Q: What surface does this 94-residue minibinder cover on its target, a bacterial four helix bundle protein?

Target sequence: MSIQSYRELDAWKLGMELAEACYRLSQTFPTEHRYELTSQVRRAALSVPSNVAEGYGRRNRGEYLQFLGIARGSLRELETCLILAQRIEIGKGADEVLEKCDRVGRVLYGLEKSLTRSGT

Starting binder: SEEEKKESMKIIIILIADLVDDPDNDAQAVRMKLLTLLFFLNLVKKEKVDDEELKKMIKEVFERLEKQVNEFLEKNPDDETVKEILEQVKEALQ

Folding the sequences together gives this model.
């Protein structure tokens, strides 16, 4: 638990930092795109740390891993939205956010790996 | 800086408010909303952020979330896990 709590805090904290970066980026989106793409970006980004928190609350390793998988899926959805923003030329600065996605992905992988090593 | 830290916390509670306002209110949604707020409150305490506007924003978000949680518990009175997490959030708010 102590090692998981440390890595969980890092995963959650980095996920929230990613969500903040996405919020700041999406504030630059044109008004016409704001209602749909902005919502998708912000929702996907917040889903990452939220599912880490949900997995922690389960106290069942299999369920925890399941929610970490959902967090990883949300991260890929976010990456897709950011790439779309770049392709339609409204996502200036998205490269820096995509780098944060990669870092969060590595931390989520490390957390998942630590849970399988500690497994029953 | 301290001002950047305060601004970041205000952005995070805005994002949590968006999560709380999501219409999904089943057991999983309620737990996720509560646990996300609990993690945030622990971060605020660890970073020793003392800001009156932030406290007001947190209180407003919790009041909306508490309504949802109480409605859920009326329909699901045997859900001890949601009750336990709600109490942890209340303690963290003090």
């Amino acid at each position: 638990m102590s090692i998981q709590s440390y890595r969980e805090l890092d995963a959650w904290k980095l996920g929230m930092e990613l969500a903040e970066a996405c919020y700041r980026l999406s504030q630059t989106f044109p008004t016409e795109h704001r209602y749909e793409l902005t919502s998708q970006v912000r929702r996907a980004a917040l889903s990452v740390p939220s599912n880490v928190a949900e997995g922690y609350g389960r106290r069942n390793r299999g369920e925890y891993l399941q929610f970490l998988g959902i967090a990883r899926g949300s991260l890929r959805e976010l990456e897709t939205c950011l790439i779309l923003a770049q392709r339609i030329e409204i996502g200036k600065g998205a490269d820096e956010v995509l780098e944060k996605c990669d870092r969060v992905g590595r931390v989520l992988y490390g957390l998942e790996k630590s849970l399988t090593r500690s497994g029953t | 800086s301290e001002e950047e830290k305060k601004e970041s916390m205000k952005i995070i509670i805005i994002l949590i408010a968006d999560l709380v306002d999501d219409p999904d209110n089943d057991a999983q949604a309620v737990r996720m909303k509560l646990l996300t707020l609990l993690f945030f409150l622990n971060l605020v305490k660890k970073e020793k952020v003392d800001d009156e506007e932030l406290k007001k924003m947190i209180k407003e978000v919790f009041e909306r979330l508490e309504k949802q949680v109480n409605e859920f518990l009326e329909k699901n009175p045997d859900d001890e896990t949601v009750k336990e997490i709600l109490e942890q959030v209340k303690e963290a708010l003090q």

A: Two binder helices lie across a mostly helical face, including the target's Trp12, Met16 and Tyr23 and the stretch from Ser50 to Gly57. All structures and binding effects here are computed predictions, not measurements.

Q: The first step is F39W. The binder's Phe39 rests against the target's Glu8, Trp12, Ala53 and Tyr56. Does the variant gain or lose affinity?

A: It loses a great deal of predicted affinity, and no reliable bound arrangement emerges. The larger ring may not fit this pocket.

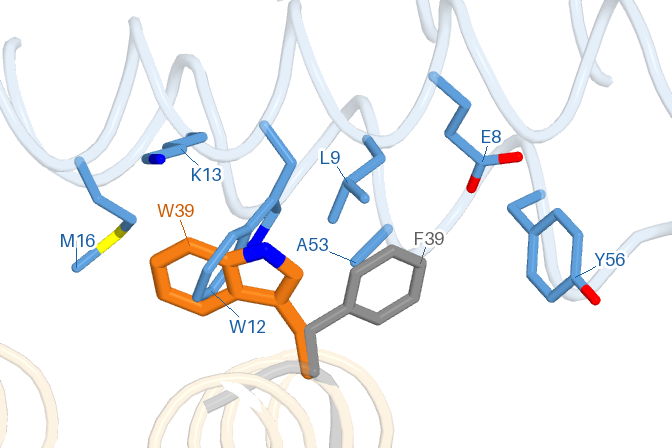
F39W laid onto the earlier pose near target Trp12 and Tyr56, with the old side chain gray, the new one orange and target residues blue. Each close-up shows one of several predicted models, with close polar atoms joined by dashes; the text goes by what most predictions agree on, which may be fewer bonds.

Q: Imagine changing only D18R, where the binder's aspartate makes no lasting contact. How would affinity compare?

A: It is predicted to be lower. The arginine meets the target's Arg42, and the binder's Asp22 loses its salt bridge to target Arg43. Positive charge probably suits this positive patch poorly.

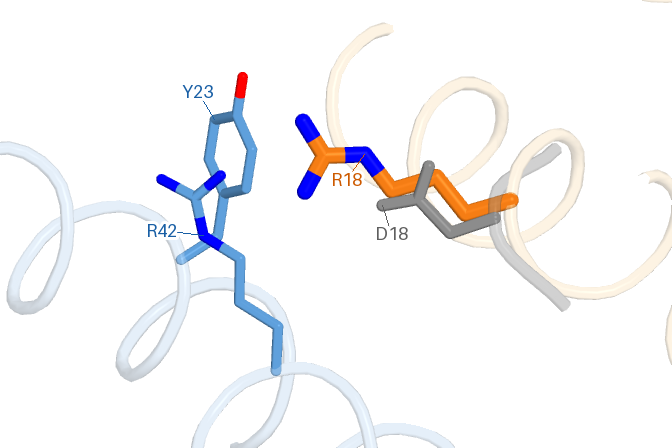
D18R with target Tyr23 and Arg42.

Q: Would you keep I16F with F39Y? The binder's Ile16 has no steady contact, and its Phe39 occupies the pocket by target Trp12.

A: Drop them; predicted binding suffers. The binder's placement becomes uncertain. Both edits add bulk, and either could be responsible.

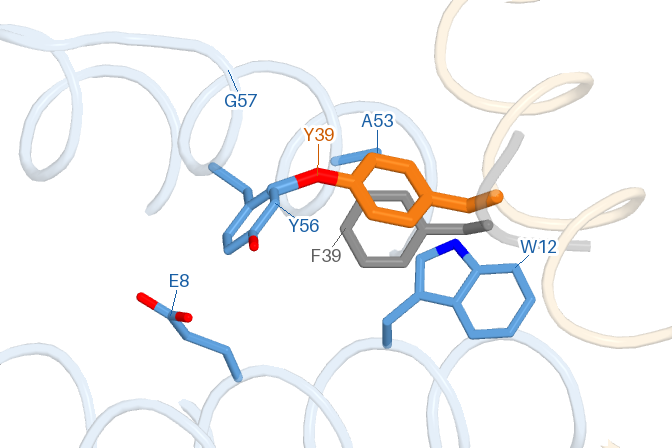
F39Y with target Trp12, Ala53 and Tyr56.

Q: Binder Ile14 touches target Tyr23, while binder Arg31 forms a salt bridge with target Glu54 but sits near target Arg58. True or false: I14V with R31E outperforms the best design so far.

A: False; they are predicted to roughly tie. Valine loses Tyr23, and glutamate trades the salt bridge for a like charge beside Glu54. Neither original contact looks essential, and the start stays.

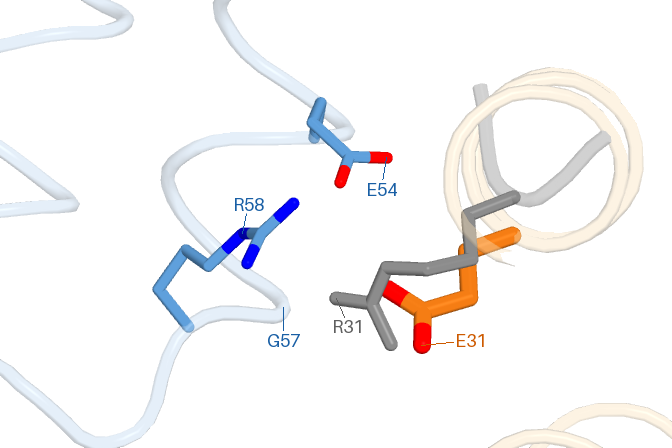
R31E with target Glu54 and Arg58.

Q: Binder Leu35 lies over target Ala53 and Gly57. Is L35Y tolerated?

A: Yes, with predicted affinity about unchanged, so leucine stays. Tyrosine keeps both contacts and reaches target Glu54. These small target residues seem to leave room for a ring without rewarding it.

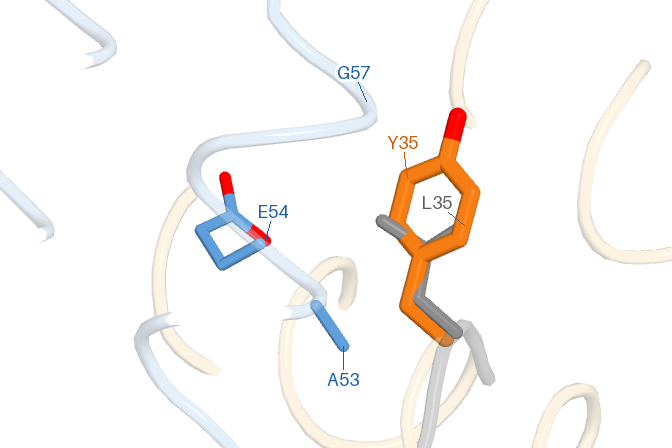
L35Y with target Ala53, Glu54 and Gly57.

Q: Might I11W with R31A bind more poorly? Binder Ile11 nestles among target Glu20, Tyr23 and Arg24, and binder Arg31 pairs with target Glu54.

A: Yes, much poorer binding is expected, with no dependable pose. Since Arg31 was replaced earlier without apparent cost, crowding by tryptophan is the likelier cause, though it is not isolated.

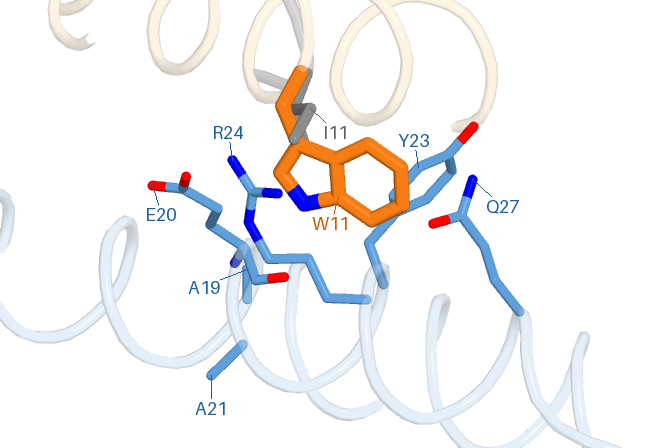
I11W laid onto the earlier pose near target Glu20, Tyr23 and Arg24.

Q: Binder Met32 touches target Ser50 and has a backbone hydrogen bond with target Glu54. Does M32Q gain or lose affinity?

A: Neither; predicted affinity is conserved, and methionine stays. Glutamine preserves both interactions, suggesting that a slender, flexible shape matters more here than hydrophobicity.

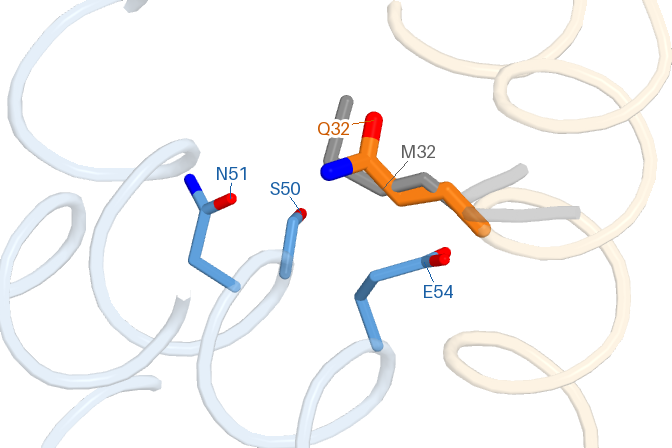
M32Q with target Ser50, Asn51 and Glu54.

Q: Imagine L35M with N42V. The binder's leucine covers target Ala53 and Gly57, and its asparagine has no regular partner. How would affinity compare?

A: Predicted affinity is much higher, and this becomes the best design so far. Methionine retains both contacts, while valine picks up target Ile3. A flexible fit and an added hydrophobic contact may each help, but their shares cannot be separated.

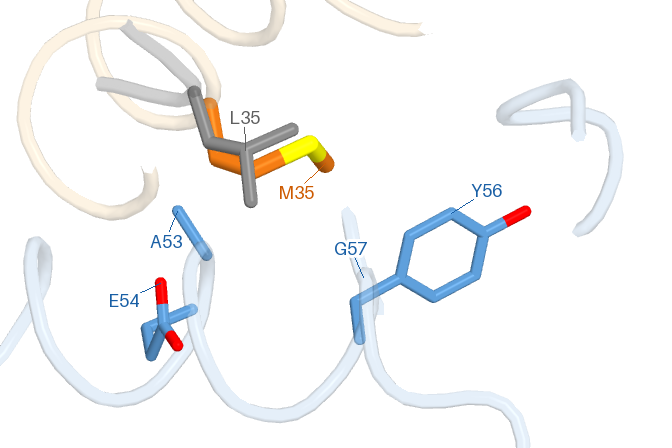
L35M with target Ala53, Tyr56 and Gly57.

Q: Would you keep I11Q with M35Q? Binder Ile11 sits by target Glu20 and Tyr23, and binder Met35 by target Ala53 and Gly57.

A: Drop them; predicted binding suffers badly, and the docking becomes unreliable. Putting polar amides at two packing sites probably weakens the hold of both helices.

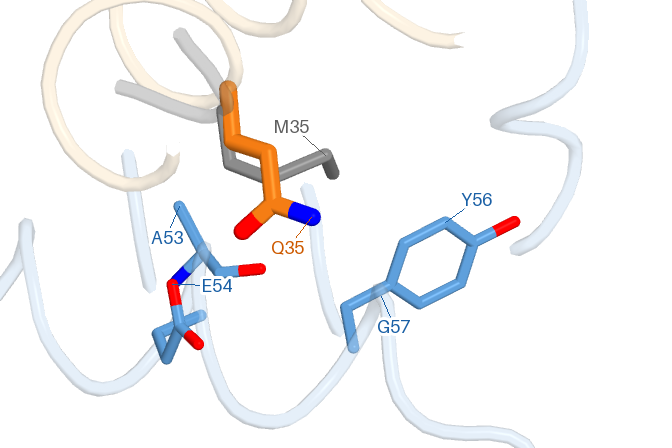
M35Q with target Ala53, Tyr56 and Gly57.

Q: Binder Ile12 touches only target Met16. True or false: I12F outperforms the best design so far.

A: True, by a wide predicted margin, so it is carried forward. The ring spans target Met16, Glu17 and Glu20, and binder Ile16 now reaches target Trp12 and Met16. Phenylalanine apparently covers surface that isoleucine leaves open.

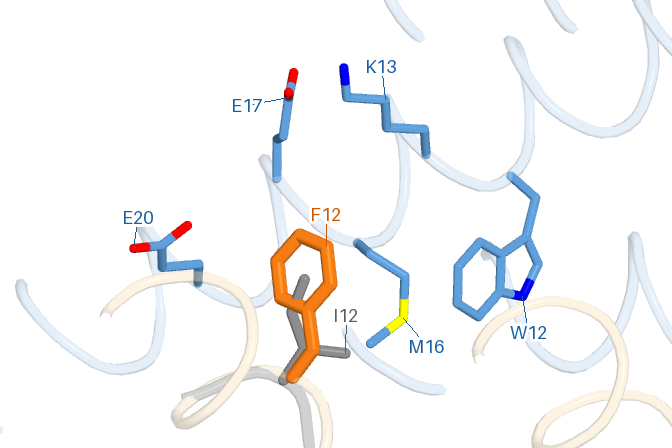
I12F with target Met16, Glu17 and Glu20.

Q: Binder Gln28 touches target Phe67, and binder Met35 now meets target Ala53, Tyr56 and Gly57. Is Q28E with M35G tolerated?

A: No, predicted affinity falls sharply. Glutamate brings negative charge near target Glu54, and glycine only grazes Ala53. Repulsion, lost packing and glycine's weak helix propensity could all contribute.

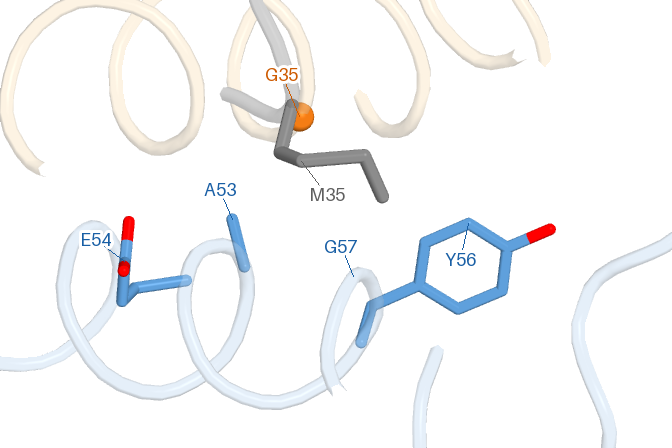
M35G with target Ala53, Tyr56 and Gly57.

Q: Might M32Y bind more poorly? The binder's methionine lies against target Ser50 and Glu54.

A: Yes, far poorer binding is expected. Tyrosine keeps those partners and adds target Asn51, but binder Ile16, Gln28 and Met35 lose target Trp12, Phe67 and Tyr56, respectively. Although other contacts form, the rigid ring may shift the binder in a way that slender glutamine does not.

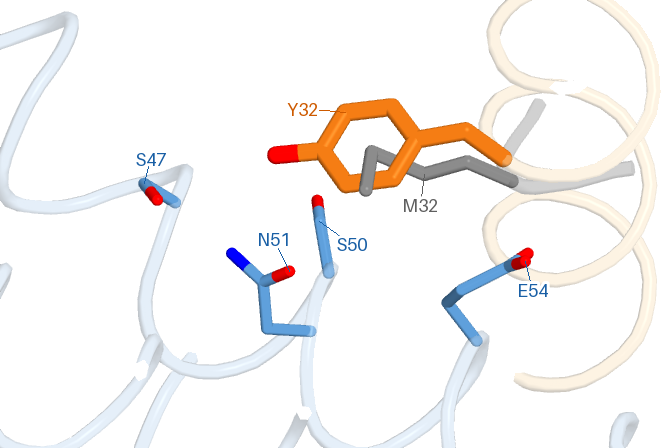
M32Y with target Ser50, Asn51 and Glu54.

Q: Binder Phe39 currently contacts target Glu8, Leu9, Trp12, Ala53 and Tyr56. Does F39E gain or lose affinity?

A: It loses heavily in the prediction. Glutamate retains only Trp12 and Ala53. It probably underfills a largely hydrophobic pocket while bringing a charge into it.

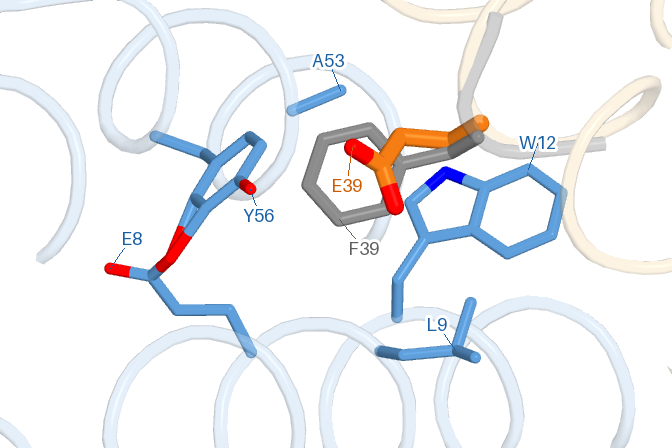
F39E with target Leu9, Trp12, Ala53 and Tyr56.

Q: Imagine I11V with K46P. Binder Ile11 touches target Glu20 and Tyr23, and binder Lys46 forms a salt bridge with target Asp10. How would affinity compare?

A: It is predicted to be much lower. Valine keeps both partners, but the salt bridge disappears and binder Ile16 loses target Trp12 and Met16. Proline distorting the second helix is a plausible cause, though valine may contribute.

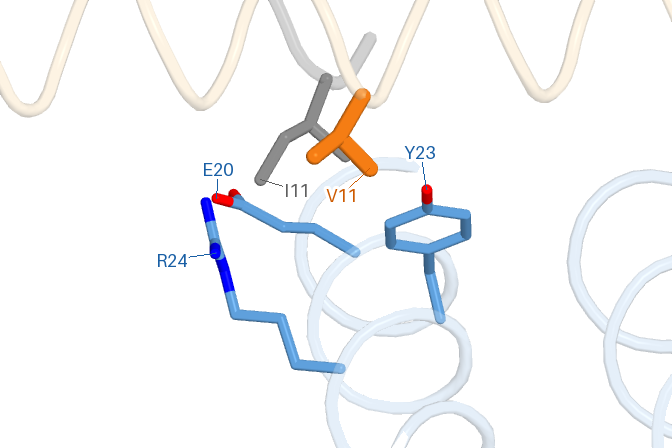
I11V with target Glu20, Tyr23 and Arg24.

Q: Would you keep F12M with M35Q? Binder Phe12 covers target Met16, Glu17 and Glu20, and binder Met35 covers target Ala53, Tyr56 and Gly57.

A: Drop them; predicted binding suffers. The new methionine touches only Met16, and the glutamine only Ala53. Reduced coverage at either site could explain the loss.

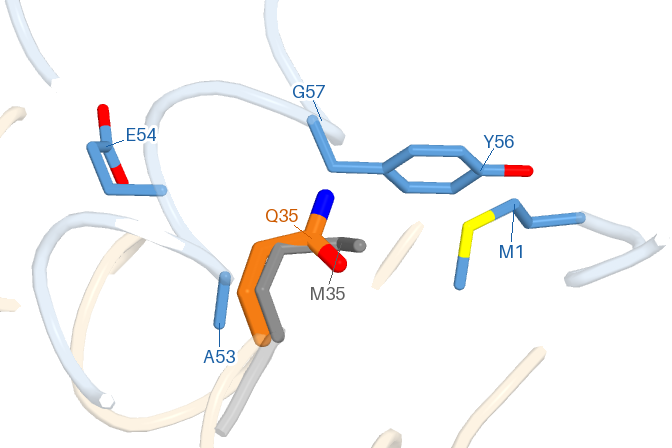
M35Q with target Ala53, Tyr56 and Gly57.

Q: With binder Phe12 still across target Met16, Glu17 and Glu20, true or false: F12Y outperforms the best design so far.

A: False; a near tie is predicted, so phenylalanine stays. Tyrosine holds Met16 and Glu20 but loses Glu17. The ring seems to be what counts, with no net benefit from the hydroxyl.

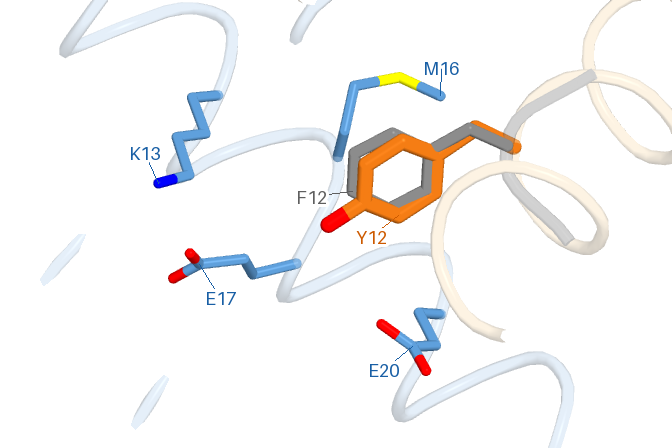
F12Y with target Met16, Glu17 and Glu20.

Q: Which design is best overall?

A: The one carrying I12F, L35M and N42V. It is predicted to bind far better than the start, with a confidently modelled interface.

Final binder: SEEEKKESMKIFIILIADLVDDPDNDAQAVRMKLMTLLFFLVLVKKEKVDDEELKKMIKEVFERLEKQVNEFLEKNPDDETVKEILEQVKEALQ

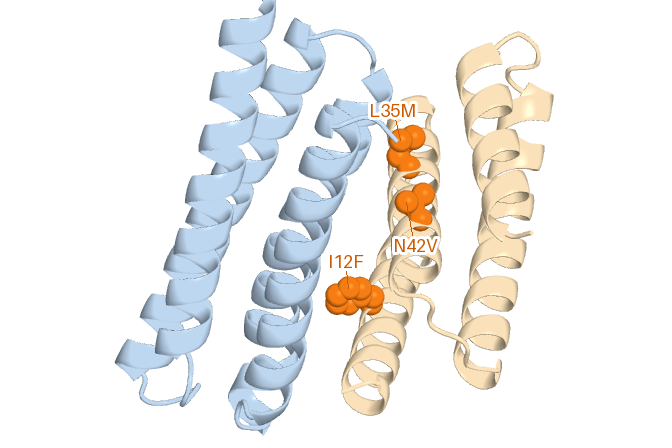
The final complex, with the target pale blue, the binder pale orange and the changed side chains as orange spheres.

Q: What does this target want from a binder?

A: The predictions favor hydrophobic side chains sized to each site. On the binder's first helix, that means phenylalanine or tyrosine at position 12, over target Met16. Binder Ile11 and Leu15 lie against target Tyr23, and binder Ile16 against target Trp12.

On the second helix, they favor Phe39 between target Trp12 and Tyr56, with binder Phe40 and Leu43 also meeting Trp12. Position 32 suits slender methionine or glutamine. Met35, over target Ala53 and Gly57, is favored together with Val42, although the valine has no steady contact in the final model. Binder Lys46 and Glu47 add salt bridges to target Asp10 and Lys13.

The predictions argue against tryptophan or glutamate at binder position 39, tyrosine at 32 and arginine at 18. With less certainty, because these come in paired edits, they also disfavor tryptophan or glutamine at 11, glycine or glutamine at 35 and proline at 46.